The target was a bacterial benzoate–CoA ligase, an enzyme that joins benzoate to coenzyme A. Its site for binder design consisted largely of loops, with contributions from helices and strands, and offered both hydrophobic patches and charged groups.

Target sequence: MKPGSLGRPVPGFEVRVVREDGSPARPGERGELQVRAPNAFAYYWHHLERTRRTFQGEWARTGDLCRVDEDGFYWYEGRADDMIKVSGLWVSPIEIENTLMEHPAVLEAAVVGLQLEGFTRIKAFIVPKQHAQPSDALAQELQEWCKSRLQRYQYPHLVEFVHDLPKTVTGKVQRYKLRDGLPSG

Starting binder sequence: SIMFDDLTPEEQKQAFEFAEAAGEKGEPKTLSEFADAGQKVVEDPNSSEEDKEAALYFIILYDSFLN

Structure prediction before any mutation:
Amino acid sequence: MKPGSLGRPVPGFEVRVVREDGSPARPGERGELQVRAPNAFAYYWHHLERTRRTFQGEWARTGDLCRVDEDGFYWYEGRADDMIKVSGLWVSPIEIENTLMEHPAVLEAAVVGLQLEGFTRIKAFIVPKQHAQPSDALAQELQEWCKSRLQRYQYPHLVEFVHDLPKTVTGKVQRYKLRDGLPSG
Amino acid sequence: SIMFDDLTPEEQKQAFEFAEAAGEKGEPKTLSEFADAGQKVVEDPNSSEEDKEAALYFIILYDSFLN
Repeated sequence: MKPGSLGRPVPGFEVRVVREDGSPARPGERGELQVRAPNAFAYYWHHLERTRRTFQGEWARTGDLCRVDEDGFYWYEGRADDMIKVSGLWVSPIEIENTLMEHPAVLEAAVVGLQLEGFTRIKAFIVPKQHAQPSDALAQELQEWCKSRLQRYQYPHLVEFVHDLPKTVTGKVQRYKLRDGLPSG
Repeated sequence: SIMFDDLTPEEQKQAFEFAEAAGEKGEPKTLSEFADAGQKVVEDPNSSEEDKEAALYFIILYDSFLN
């Protein structure tokens, strides 16, 4: 068991991680997670594939990025449509969010990319812990926290404090609502 | 785990029936896009209870791949 990992595939489903051209990703290389269910539910899985023609043959595209390590454990890298391209480099919101949530003042964090004046900016939305006071000083502290722990191009350029984050019925953060300015809930 | 295992066979059937109906409309291309469509159904006050349940089961199915 590796904490933070999705684990290894279990019986009943097949998975793979592929590059944009459909070739297998190498160990440690980010790619799209694809799944196939060759079990008793194959009729429904194939019907979905046939109906939409959006799936690559018998493999369903998840729209999520992963990497697989040398021990065969899968590591989630985020939704493909949440990835942020900064100066030609791909940045995962999840990596930055996890770093922010290690900070004692942070209860929850969500990170998005915004286009501002022709440039992509990384913006962090922070739900502070009850004892922490939102302030420009805290925002700068969180930026420095990220600079000391992440690559230089990954730190959040903008920080906004919020009371809550928009979430799906299963509790996943809806980052597109933060990019679009939609209220939480 | 990368697999869902918390849904009954009937709930799984409902999840796939949701996906088939949503896919016939031609918009979603990935499981995450189907889950987004399902979330919109759950959030829409005009959706029937049956539609919301089927959408919910698909969202649970999708999330289990990321668990």

The binder was a 67-residue miniprotein with three helices. Helix 1 lay against target Tyr44 and His47, the following loop ran alongside target Ala60 to Gly63, and helices 2 and 3 reached the target loop around Val169. Each trial modified the current lead, initially the starting design, and was compared with it. None of these binders was made or assayed, so all structures and binding effects are predictions.

## Trial 1: Position 63

With Asp63→His in helix 3, the binder was predicted to bind worse. Histidine still rested against target Thr170 and Lys172, but aspartate's hydrogen bond to Thr170 was gone. A small, negatively charged acceptor probably suited this threonine and lysine pair better.

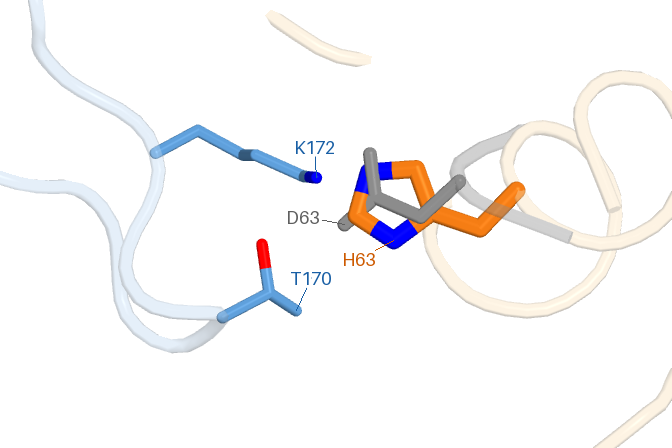
Asp63→His beside target Thr170 and Lys172, with the old side chain in gray, the new one in orange and target residues in blue. Here and below, any dashes link polar atoms that lie close in one sampled model; only those that persist from model to model count as bonds in the text.

## Trial 2: Position 67

Asn67→Tyr, at the C-terminus, left the ranking about the same. Asparagine had only grazed target Leu6, whereas tyrosine lay against target Lys172. Binder Glu20 and Glu24 also gained salt bridges to target Arg50, but the added contacts brought no clear advantage, and the substitution was not kept.

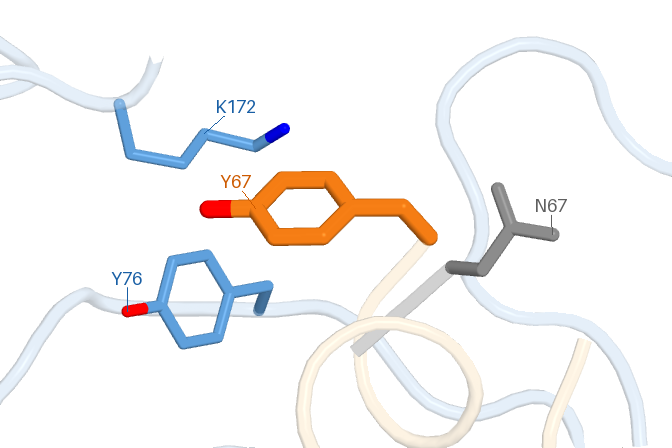
Asn67→Tyr with target Tyr76 and Lys172.

## Trial 3: Positions 26, 62 and 65

The combination of Gly26→Ala, Tyr62→Ala and Phe65→Leu ranked far worse. In helix 3, Tyr62 had hydrogen-bonded to target Asp64, and Phe65 had packed against target Phe13 and Val35. The variant could not be placed reliably on the target. Losing the aromatic rings was a plausible cause, although replacing the flexible loop glycine may also have mattered.

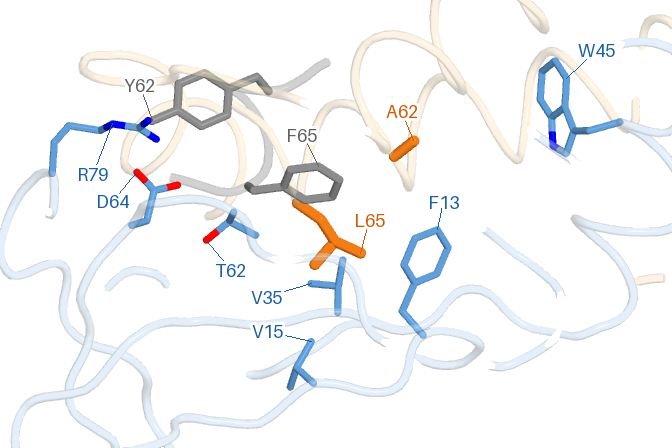
Phe65→Leu and Tyr62→Ala near target Phe13, Val35 and Asp64.

## Trial 4: Positions 2, 19 and 66

A variant carrying Ile2→Leu, Ala19→Glu and Leu66→Asp was expected to be a much weaker binder, and its position on the target was uncertain. Binder Ile2 and Ala19 had made only marginal contact, while Leu66 in helix 3 had rested on target Asp64 and Tyr76. An aspartate there could have sacrificed packing and repelled Asp64, but its effect was not isolated.

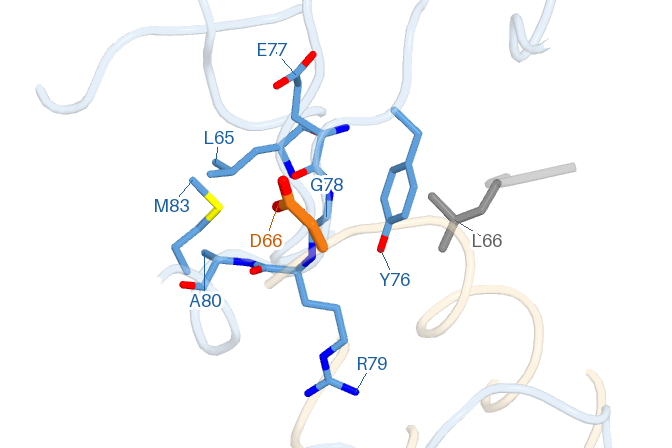
Leu66→Asp, overlaid on the earlier design's pose, near target Tyr76 and Arg79.

## Trial 5: Position 31

Leu31→Ser made the modelled interface deteriorate sharply. From the loop before helix 2, leucine had nestled against target Phe55, Ala60 and Thr62 while its backbone hydrogen-bonded to that of target Arg61. Serine gave no dependable binding arrangement, suggesting that the backbone pairing needed the support of a hydrophobic side chain.

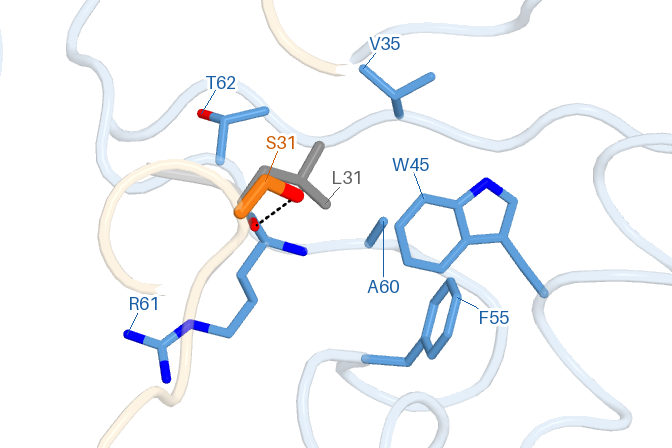
Leu31→Ser among target Phe55, Ala60, Arg61 and Thr62.

## Trial 6: Positions 4, 19 and 42

Together, Phe4→Leu, Ala19→Ser and Val42→Ala were far inferior by the score. Phe4, near the binder's N-terminus, had contacted target Phe13, and Val42 in helix 2 had met target Val169. No convincing complex emerged. Trimming hydrophobic side chains at separate patches may have been responsible, though the serine in helix 1 could have contributed.

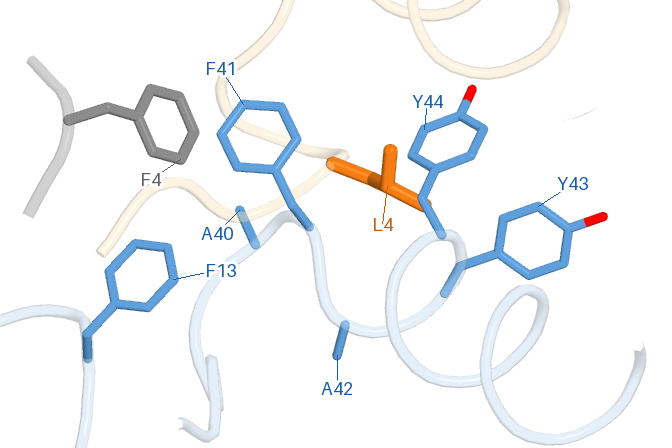
Phe4→Leu, superimposed on the earlier design's pose, near target Phe13 and Phe41.

## Trial 7: Positions 30, 31 and 39

The binder with Thr30→Lys, Leu31→Met and Gln39→Val was predicted to bind much worse, and its placement was unreliable. Binder Thr30 had lain against target Arg61, where a lysine might have been repelled. Methionine reshaped the neighbouring hydrophobic side chain, and valine could not offer the polar group of Gln39, which had hydrogen-bonded to the backbone of target Val169. Any of these could have caused the decline.

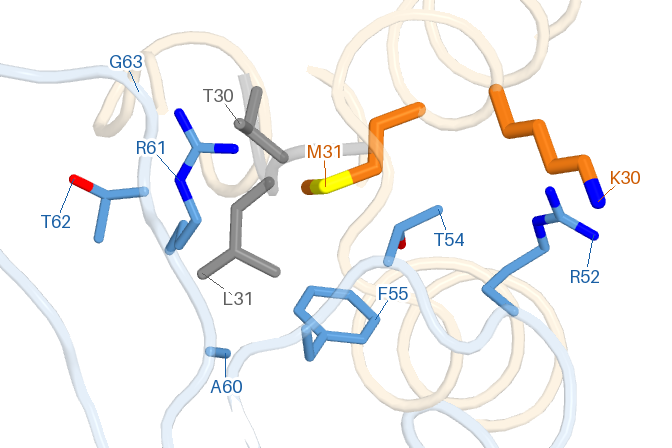
Leu31→Met and Thr30→Lys, overlaid on the earlier design's pose, with target Phe55, Arg61 and Thr62.

## Trial 8: Position 24

Glu24→Gln in helix 1 ranked worse. Glutamate had only brushed target Thr51 and Arg52, and glutamine made no persistent contact, so the contacts did not explain the loss. The starting design remained the current lead.

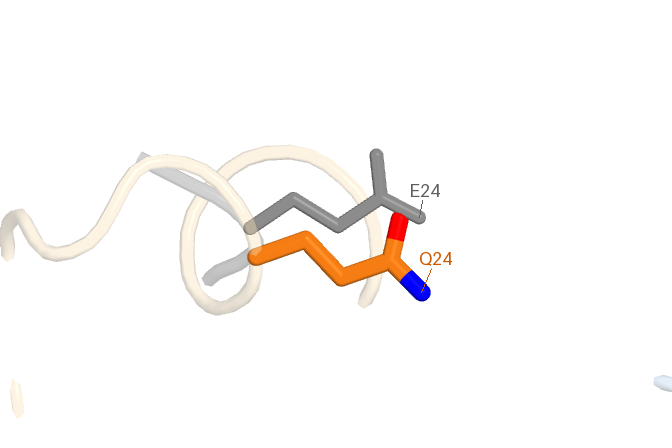
Glu24→Gln, with the old binder overlaid on the new pose and no target residue near enough to draw.

## Trial 9: Position 28

With Pro28→Phe, in the loop after helix 1, the modelled interface improved greatly. Proline had scarcely reached target Arg52 and Thr54, whereas the new residue hydrogen-bonded to Thr54 through its backbone. Elsewhere, binder Phe4, Asp5 and Thr30 gained packing against target Val10, Pro11 and Thr62, respectively, while binder Met3 and Asp63 lost some. Removing proline's constraint may have let the loop settle more favorably. This variant became the current lead.

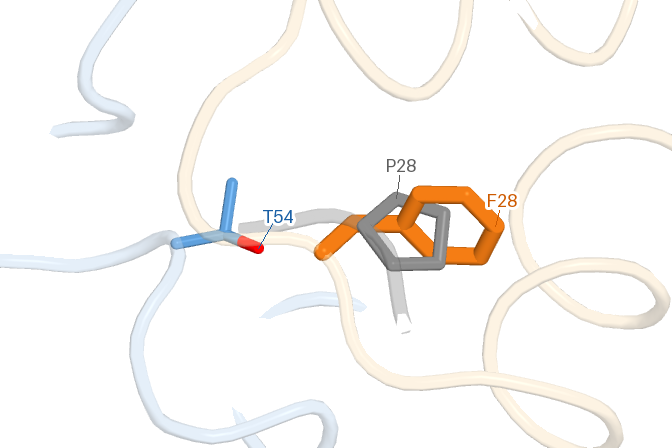
Pro28→Phe beside target Thr54.

## Trial 10: Position 13

Lys13→Arg in helix 1 made no appreciable difference to the ranking and was not adopted. Lysine had packed against target Tyr44, which arginine hardly reached. With the positive charge preserved, that packing appeared dispensable.

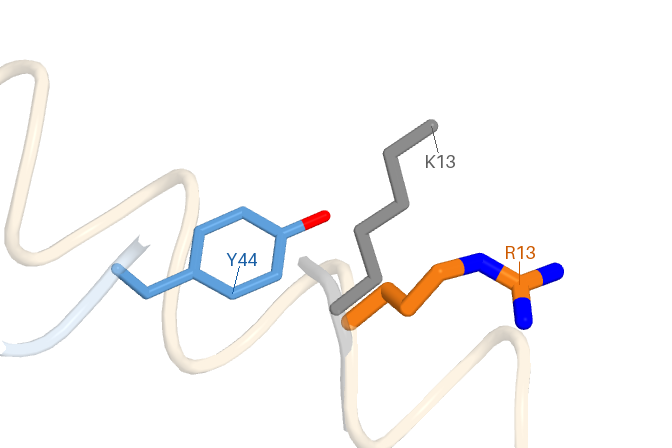
Lys13→Arg next to target Tyr44.

## Trial 11: Positions 16, 23 and 31

Combining Phe16→His, Gly23→Ser and Leu31→Ile gave a design expected to be a far weaker binder. In helix 1, Phe16 had engaged target Phe41, Tyr44 and Trp45, while the more polar histidine met Tyr44 and Leu48. Serine added a hydrogen bond to target Thr51, and isoleucine kept the backbone pairing but exchanged target Ala60 for Phe55. The whole binder shifted, losing contacts with target Val10 and Pro11. A poorer fit at the aromatic patch was one possible cause, but the substitutions were not separated.

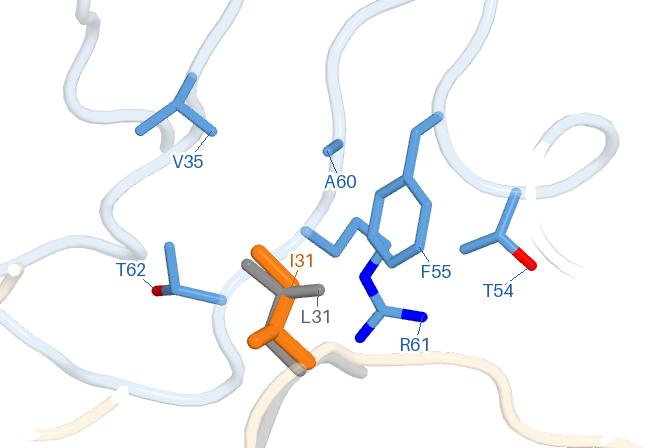
Leu31→Ile among target Phe55, Ala60, Arg61 and Thr62.

## Trial 12: Positions 20, 30 and 34

The design with Glu20→Val, Thr30→Asn and Phe34→Tyr was superior by the score and became the current lead. In helix 1, valine gave up glutamate's hydrogen bond to target His47 but packed against both His47 and Leu48. Binder Asn30 preserved the contacts with target Arg61 to Gly63, and Tyr34 stayed against target Thr54, although binder Ser32 lost a hydrogen bond to target Thr62. Hydrophobic packing by valine may have helped, but the gain could be assigned only to the set.

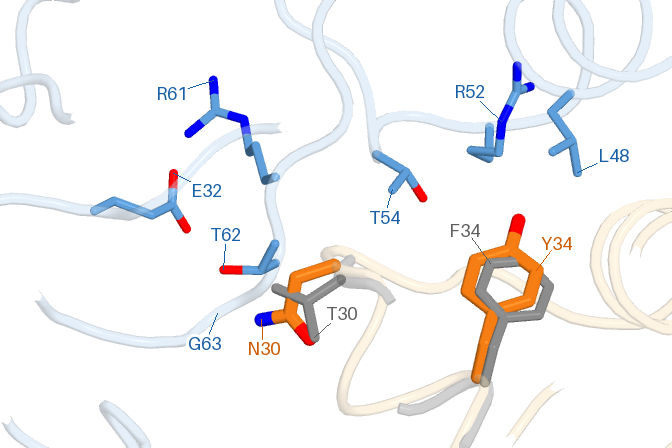
Thr30→Asn and Phe34→Tyr with target Thr54, Arg61, Thr62 and Gly63.

## Trial 13: Position 17

After Glu17→Gln in helix 1, predicted binding was essentially unchanged. These similarly shaped side chains both leaned on target Tyr44, so the contact apparently did not require a charge. The current lead kept glutamate.

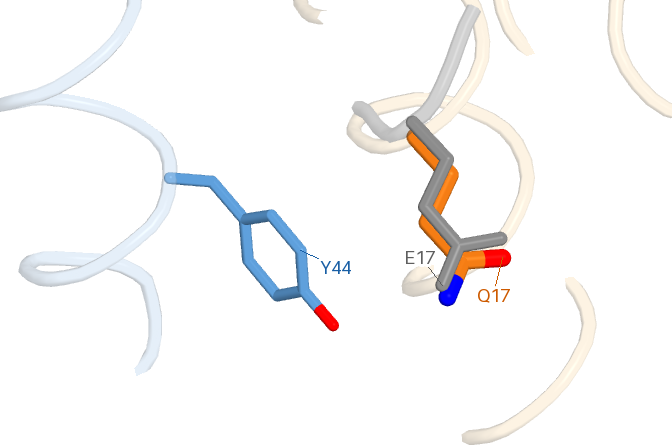
Glu17→Gln beside target Tyr44.

## Trial 14: Position 67

Asn67→Gln ranked about level with the current lead and was set aside. Either terminal residue formed a backbone-to-backbone hydrogen bond with target Gly7, which probably explained why a longer side chain mattered little.

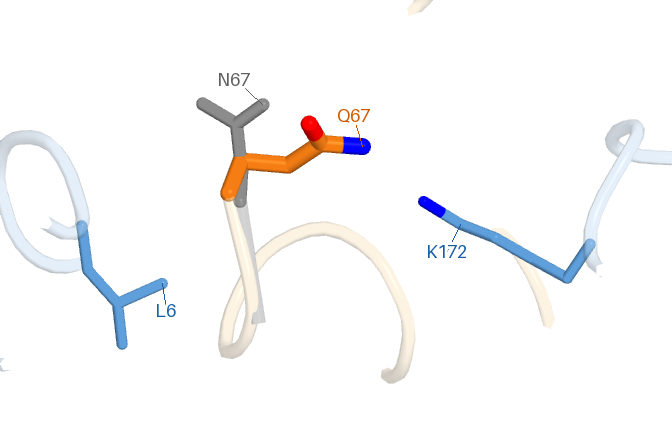
Asn67→Gln with target Leu6 and Lys172.

## Trial 15: Position 28

The Phe28→Tyr variant was predicted to bind about equally well, and phenylalanine was retained. The loop's backbone hydrogen bond to target Thr54 persisted. This was consistent with a mainly backbone role, although an effect of the ring common to both residues could not be excluded.

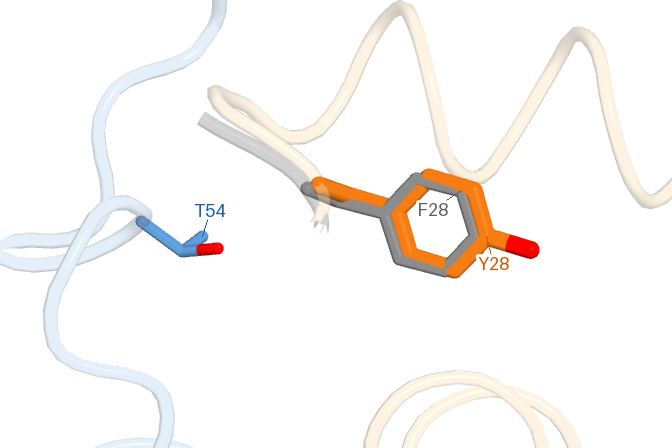
Phe28→Tyr next to target Thr54.

## Trial 16: Position 31

Leu31→Gln ranked far worse and was discarded. Leucine had sat against target Ala60 and Thr62, whereas glutamine left the binder without a well-defined position. Because glutamine is close to leucine in size, this result and the earlier serine substitution pointed to a need for nonpolar character.

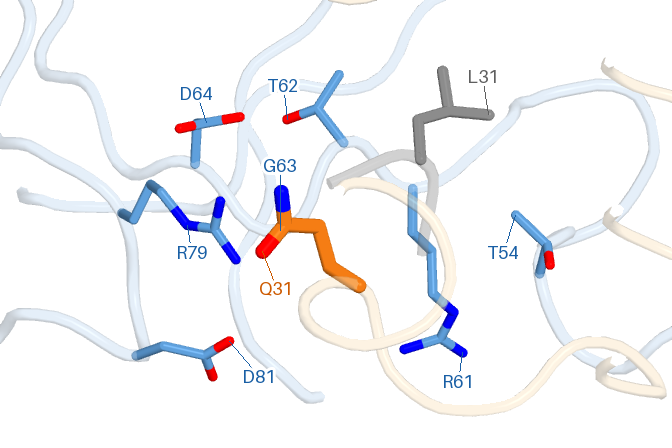
Leu31→Gln, overlaid on the earlier design's pose, near target Arg61, Thr62 and Gly63.

The best design overall came from trial 12. It carried Glu20→Val, Pro28→Phe, Thr30→Asn and Phe34→Tyr, ranked far better than the starting design, and had a confidently predicted interface.

Final binder sequence: SIMFDDLTPEEQKQAFEFAVAAGEKGEFKNLSEYADAGQKVVEDPNSSEEDKEAALYFIILYDSFLN

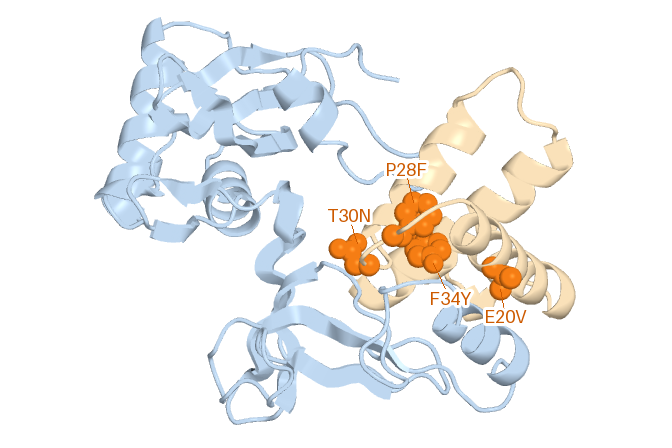
The final complex, with the target in pale blue, the binder in pale orange and side chains that differ from the start as orange spheres.

For this target, the predictions favored a binder loop paired with the backbone of target Arg61 and Thr62 and anchored by leucine at position 31. They preferred phenylalanine or tyrosine to proline at binder position 28, aspartate to histidine at 63, and glutamate to glutamine at 24. Binder Val20, Asn30 and Tyr34 were favored as a group, while positions 13, 17 and 67 tolerated the substitutions tried.

Combined substitutions gave less direct support for keeping binder Phe4, Phe16 and Phe65 on the target's aromatic surface, Tyr62 and Leu66 beside target Asp64, and Gln39 and Val42 against target Val169. The predictions argued against shrinking these hydrophobic side chains or making them polar, and most clearly against a polar residue at binder position 31.